Edits to a minibinder against a deazaflavin-dependent oxidoreductase

The binder covers a largely hydrophobic surface near the N-terminus of its target, a nitroreductase family deazaflavin-dependent oxidoreductase from Actinomycetota. This surface consists of helical segments rich in methionine and leucine, followed by a loop bearing positive charges. All structures and outcomes described here are computed, and none has been confirmed by experiment.

Target sequence: MSMPDGMLRTMGKLNVPVYRLTRGRVMGKVGHAPVLLLTSIGRRSGQPRTAPVVFLADGANVIVIGSNAGNVREPAWSHNLKANVDAEVEIGSDRRLVSARVADGEERAELWRKMNAQYAGFDDYDERTSRDIAVFVLEPR

Starting binder, 90 residues: MDDRAVLRALKRDLKKVKSPADLSRIQKKIVAFLRLVRRRVPNPYMKSFLSDLIDAILEAGPDGPELRKLLDAALQALQAIIDQQEADDQ

Predicted complex (target, then binder):
């Protein structure tokens, strides 16, 4: 278990309440990587699902990667965003409605590089594994 | 006294709190236990989480509902950390 994933897994259901209670002072970063709360629509349940996610700010857009650093298994929210692009992000106390799209080609490669530069946990992936991980661009709506 | 016994006692004490003075006393005990656990966990992200949680607790107002919620969250986090350490030792 990678060290960032170990902390997130251990806190489990506590992550979201602690983030909100402290307006992002606690759980607002992992190492140096900033964290938001992402609310997606559950693919199976149709209910809102909220999870802490490392992100990159890119102008008006928010970039998230369909893995937790060091964990190659696709998180539930990534499946949810592929099924329903409507989502909400919460950064500290700031809430924004967003629409997800999957980056591909050169855009994906550049955003992957930028995210990896900001957050070193992704540099442990081999090339094949990194190609399978979705890079989402969350655009204001 | 082992970690589980300390945790049970703190949960009991927090449940019995009737006054701000009691809450302040329990806050000090919970912060002390958080610092002790922080010192021994090897994961630097967990250390940082515990540091941020301690700071949030110390910055909270003594009469606000925020402090009690933070202390409850701290006890749940301590429980989760202790449970994880036991699982890792298996």

Binder helix 3 runs across the target from M3 to R25, while helix 4 lies along the target's T10, M11, L14 and L21. Every edit is to the binder, and each variant is compared with its parent, the best design up to that point.

1. Consider E59D, which shortens a helix 3 glutamate that forms a salt bridge with the target's R25. Relative to the starting design, predicted affinity is raised. D59 keeps the bridge and also rests against the arginine, suggesting that the shorter acid holds it more snugly. This variant becomes the parent.

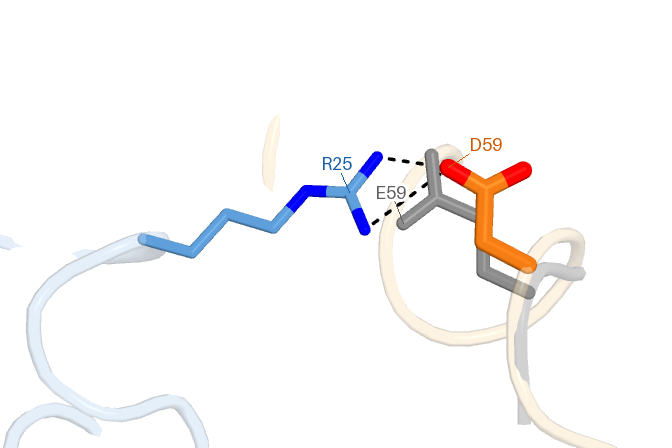
E59D beside the target's R25, with the old side chain in gray, the new one in orange and target residues in blue. Only one of the repeated predictions is pictured each time, with dashes for its possible hydrogen bonds; the description keeps to bonds found in a majority of the models.

2. D55Q replaces a helix 3 aspartate that only grazes the target's R25 with a longer, neutral amide. Predicted binding with this edit worsens sharply. The binder can no longer be placed reliably on the target, a result that so marginal a contact does not explain. D55 stays.

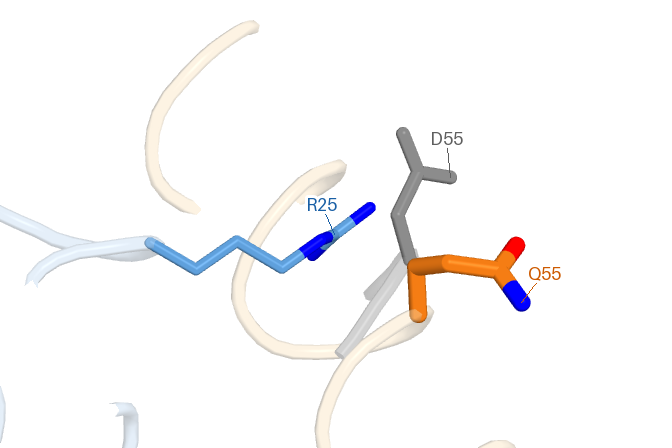
D55Q shown with the target's R25.

3. F49, in helix 3, sits among the target's M11, V18, V26 and M27. If F49H is introduced, the computed verdict for binding is severe impairment. No dependable complex emerges. Histidine is smaller and more polar than phenylalanine, and probably makes a poor partner for this wholly nonpolar cluster. F49 is retained.

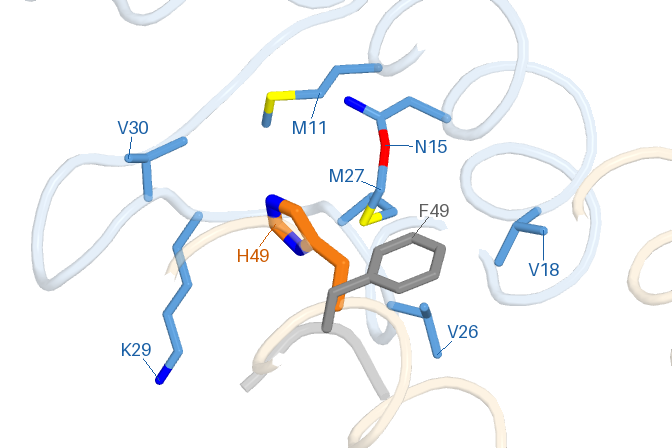
F49H among target residues including M11, V18, V26 and M27.

4. S48Q lengthens a helix 3 serine that brushes the target's K29, and A80R lengthens a helix 4 alanine just within reach of the target's T10, M11 and L14. Under these edits, predicted affinity goes up. Q48 hydrogen-bonds to the target backbone at G31, while R80 lies along T10, M11 and L14 and hydrogen-bonds to the backbone of M11. Binder L53 also gains the target's V26, and binder Q84 loses T10. Both longer side chains plausibly help by reaching backbone groups, though their shares cannot be separated. Both edits are carried forward.

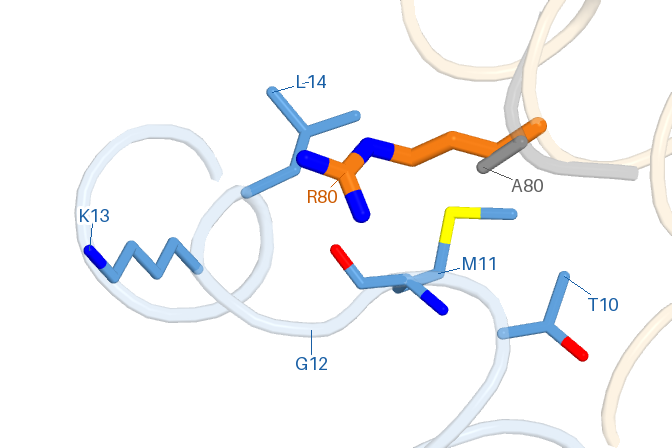
A80R alongside the target's T10 through L14.

5. Consider N43Q, in the loop before helix 3, where the asparagine lightly touches the target's M3, G6 and M7. Relative to the parent, modelled affinity is greatly lowered. Q43 settles against M7 and the binder shifts. Binder Y45 trades the target's M3, P4 and V30 for L8 and M11, and binder F49 picks up L14. The extra methylene may be enough to push this end of the binder out of register, and the edit is dropped.

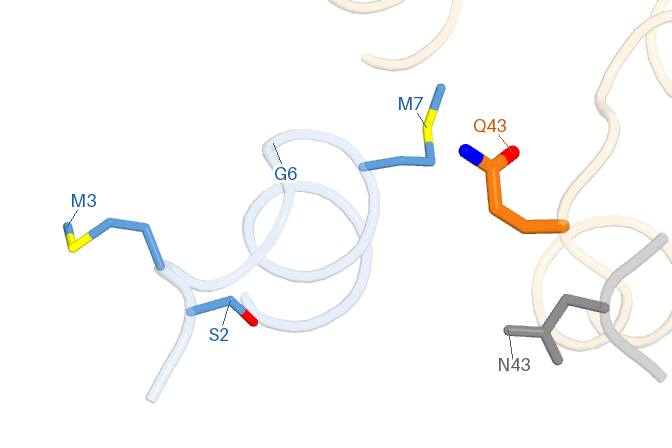
N43Q near the target's S2, M3, G6 and M7.

6. Q76Y puts an aromatic ring in place of a helix 4 glutamine that rests on the target's L14. Predicted binding with this edit worsens greatly. Y76 reaches P17 and L21 as well as L14, but the binder moves. Its M46 and F49 meet L14 and its E66 pairs with R25, while its Y45 leaves the target's M3, P4 and M7. The rigid ring seems to gain local contact at the expense of the overall fit. Q76 stays.

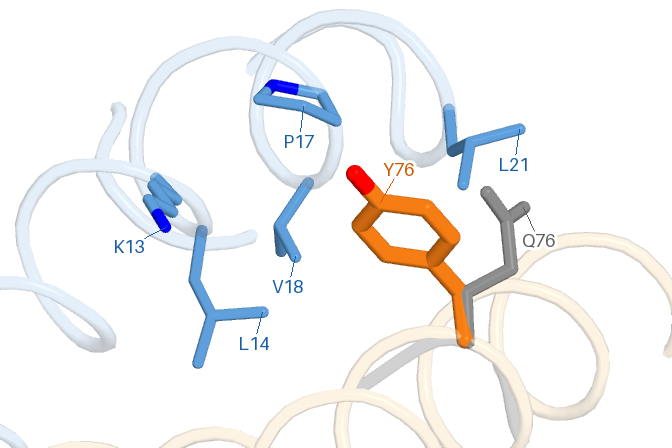
Q76Y near the target's L14, P17, V18 and L21, with the old binder laid onto the new pose.

7. In helix 3, Y45 contacts the target's M3, P4, M7, V30 and G31, whereas A56 only skims the target's T22, R25 and V26. If Y45F and A56W are introduced, the computed verdict is severe impairment. The binder finds no convincing position. Tryptophan may be too bulky for the space at 56, but this variant alone cannot separate that from the loss of the tyrosine hydroxyl. Neither edit is kept.

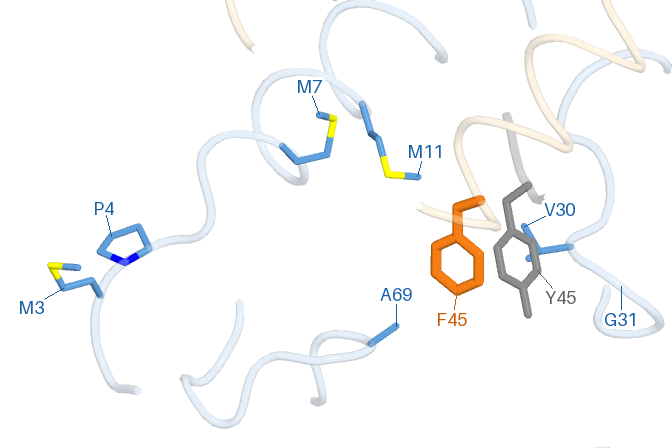
Y45F with target residues including M3, P4, M7, V30 and G31.

8. N43Y enlarges the loop residue lying loosely beside the target's M3, G6 and M7, and D52Y enlarges a helix 3 aspartate in contact with the target's V26. Under this pair, predicted affinity goes down steeply. Y43 spreads over the target's M1 through P4, and Y52 still meets V26. Binder M46 gains M3, but binder Y45 exchanges P4, M7 and V30 for M11 and M27. The displacement of Y45 recalls N43Q and suggests that position 43 has little room, although D52Y may contribute. The parent is unchanged.

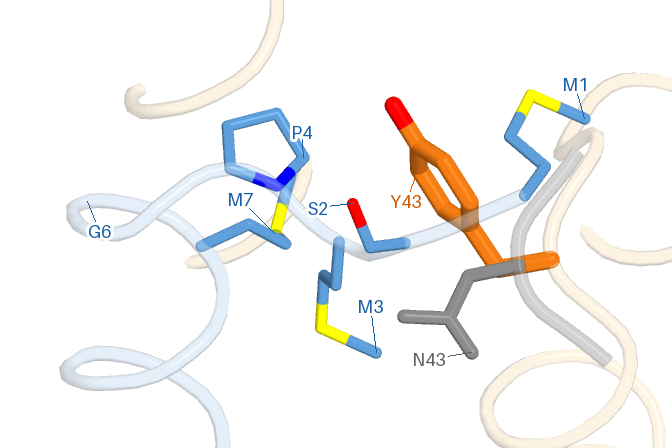
N43Y beside the target's M1 through P4, G6 and M7.

9. Consider M46S, which shrinks a helix 3 methionine nestled against the target's M7, T10 and M11, together with D59E, which lengthens the acid paired with the target's R25. Relative to the parent, predicted affinity is lowered. S46 scarcely reaches M7, and E59 keeps the salt bridge without the closer fit. Binder Y45 also loses P4 and M7, and binder F49 loses V18. Giving up nonpolar contact and reversing the edit of variant 1 could each cost something. Both edits are discarded.

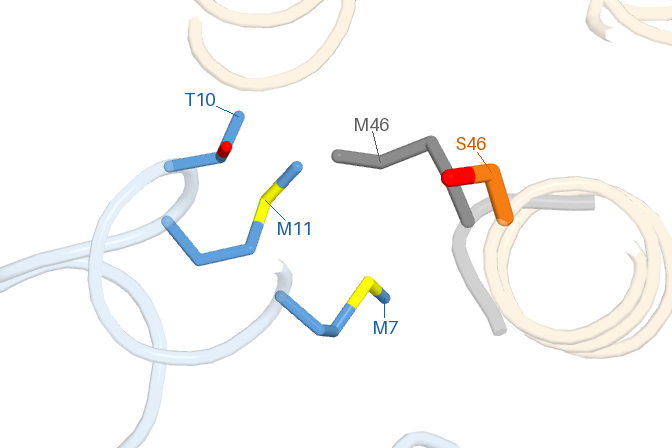
M46S facing the target's M7, T10 and M11.

10. A56V enlarges the helix 3 alanine that skims the target's T22, R25 and V26, and A73L enlarges a helix 4 alanine in faint contact with the target's L14 and V18. Predicted binding with these edits improves. V56 now sits against T22 and R25, and L73 against P17, V18 and L21. Medium-sized aliphatic side chains appear to fill gaps left by alanine, though neither edit is tried alone. Both pass into the new parent.

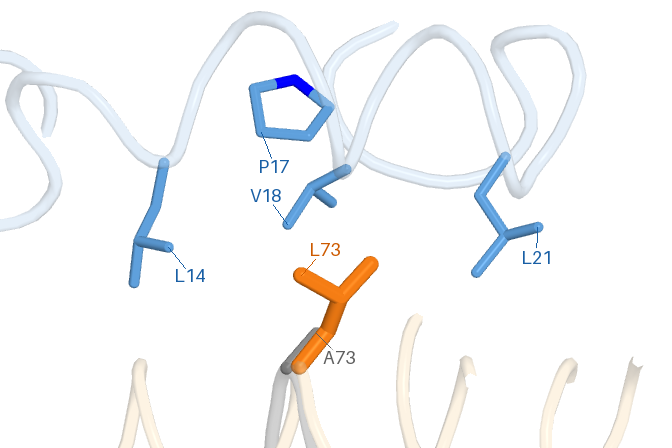
A73L next to the target's L14, P17, V18 and L21.

11. D55 lies at the fringe of the target's R25, and D89, in helix 4, has no lasting contact with the target. If D55R and D89A are introduced, the computed verdict is essentially no change. R55 still only grazes R25, A89 stays clear of the target, and binder N43 gains contact with M3. Since even a charge reversal is tolerated here, a simple need for an acid at 55 is unlikely to explain variant 2. The parent stands.

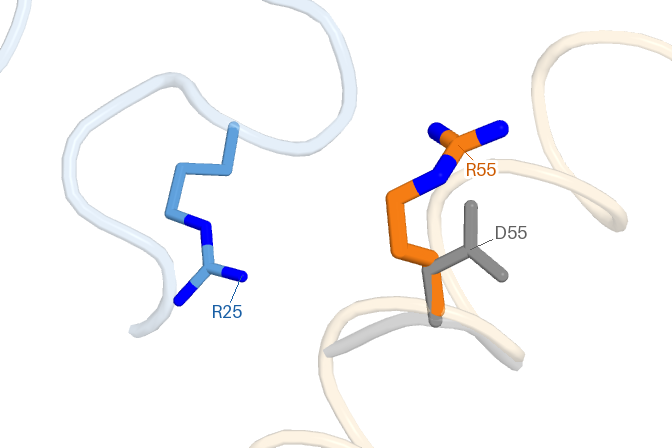
D55R shown with the target's R25.

12. D13E lengthens a helix 1 aspartate outside the interface, and D55R again replaces the aspartate at the edge of the target's R25. Under these edits, predicted affinity holds steady. E13 makes no sustained contact and R55 remains marginal, consistent with neither adding to the interface. Neither is adopted.

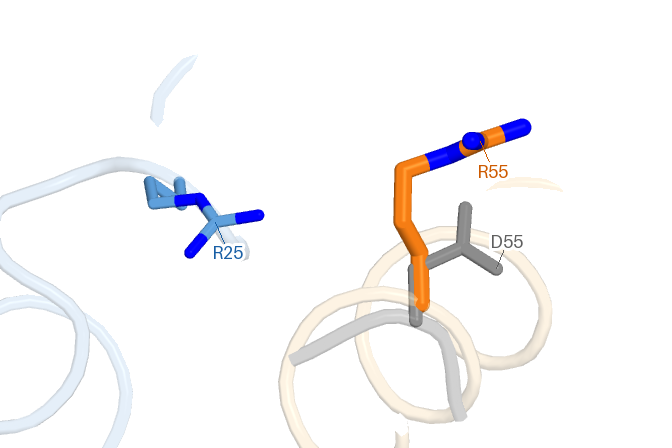
D55R near the target's R25 in variant 12.

13. Consider R4M, at a helix 1 position that does not engage the target, with Y45F, at the ring that meets the target's M3, P4, M7, V30 and G31. Relative to the parent, modelled affinity is neither appreciably raised nor lowered. Binder M4 stays off the target. F45 loses M7 but keeps the other partners, and binder N43 gains M3. The ring apparently does most of the work without its hydroxyl. The parent is retained.

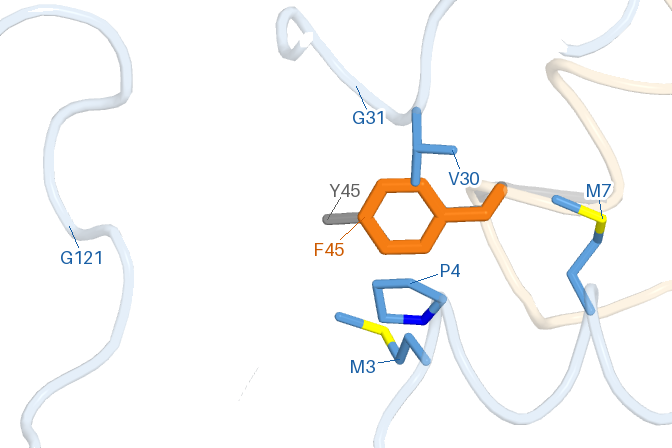
Y45F among target residues including M3, P4, M7, V30 and G31.

14. D13E in helix 1 and E86D in helix 4 alter acids that have no stable contact with the target. Predicted binding with these edits holds. Both residues keep their charge and remain outside the interface, which probably accounts for the lack of effect. Neither edit is carried forward.

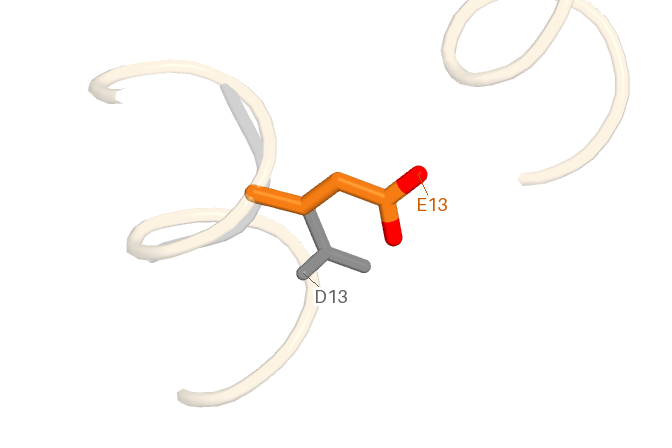
D13E, with no target residue close enough to be drawn.

15. Binder M46 lies against the target's M7, T10 and M11, and binder Q76 against the target's L14. If M46I and Q76R are introduced, the computed verdict is little or no change. I46 keeps M7 and T10, R76 keeps L14, and both I46 and binder A77 lose touch with M11. Isoleucine may preserve nonpolar bulk that serine lacks, and flexible arginine may fit where tyrosine does not, although opposing effects could also cancel. The parent stays.

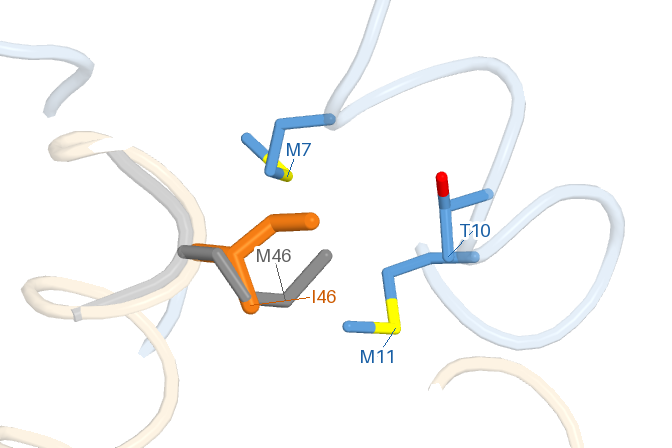
M46I facing the target's M7, T10 and M11.

16. Y45F alone removes the hydroxyl from the ring lying among the target's M3, P4, M7, V30 and G31. Under this edit, predicted affinity holds steady. F45 again loses only M7, so the hydroxyl appears dispensable. This points to A56W as the likelier cause of the outcome in variant 7, although that variant has a different parent. Y45 is retained.

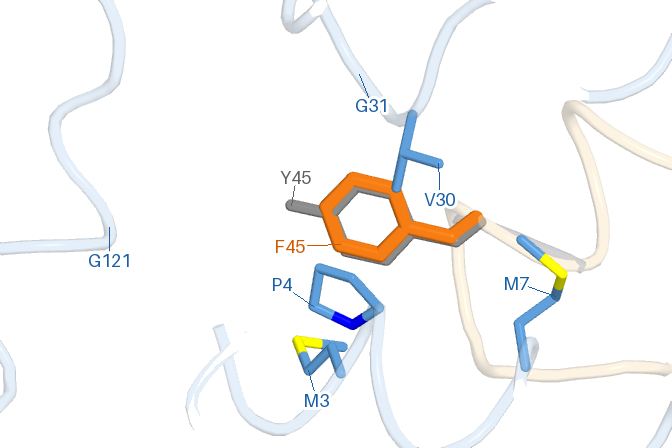
Y45F as a single edit, with target residues including M3, P4, M7, V30 and G31.

The best design overall is variant 10, which carries S48Q, A56V, E59D, A73L and A80R. It is predicted to bind far better than the starting design, and its interface is modelled with confidence.

Final binder: MDDRAVLRALKRDLKKVKSPADLSRIQKKIVAFLRLVRRRVPNPYMKQFLSDLIDVILDAGPDGPELRKLLDLALQALQRIIDQQEADDQ

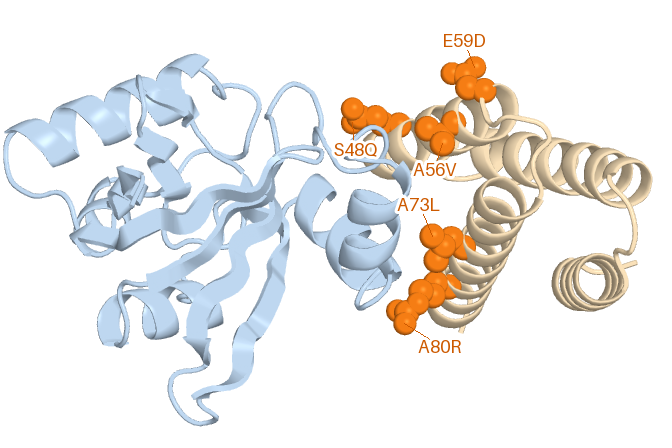
The final complex, with the target in pale blue, the binder in pale orange and the side chains that differ from the start as orange spheres.

The predictions favor a nonpolar core on binder helix 3. This means tyrosine or phenylalanine at 45 between the target's M3, P4, V30 and G31, methionine or perhaps isoleucine at 46 against M7 and T10, and phenylalanine at 49 against M11, V18, V26 and M27. Around this core they favor valine at 56 beside the target's T22 and R25, paired with leucine at 73 over P17, V18 and L21. The preferred polar contacts are aspartate at 59 for the target's R25 and, as a pair, glutamine at 48 and arginine at 80 for the target backbone at G31 and M11.

The predictions disfavor histidine at binder position 49, glutamine at 55, tyrosine at 76 and enlargement of the asparagine at 43. Tryptophan at 56, serine at 46 and tyrosine at 52 are suspect, though each is seen only alongside another edit. Edits away from the interface bring no predicted gain, and added bulk is favored only where it fills a gap without dislodging the ring at 45 from the target's N-terminal helix.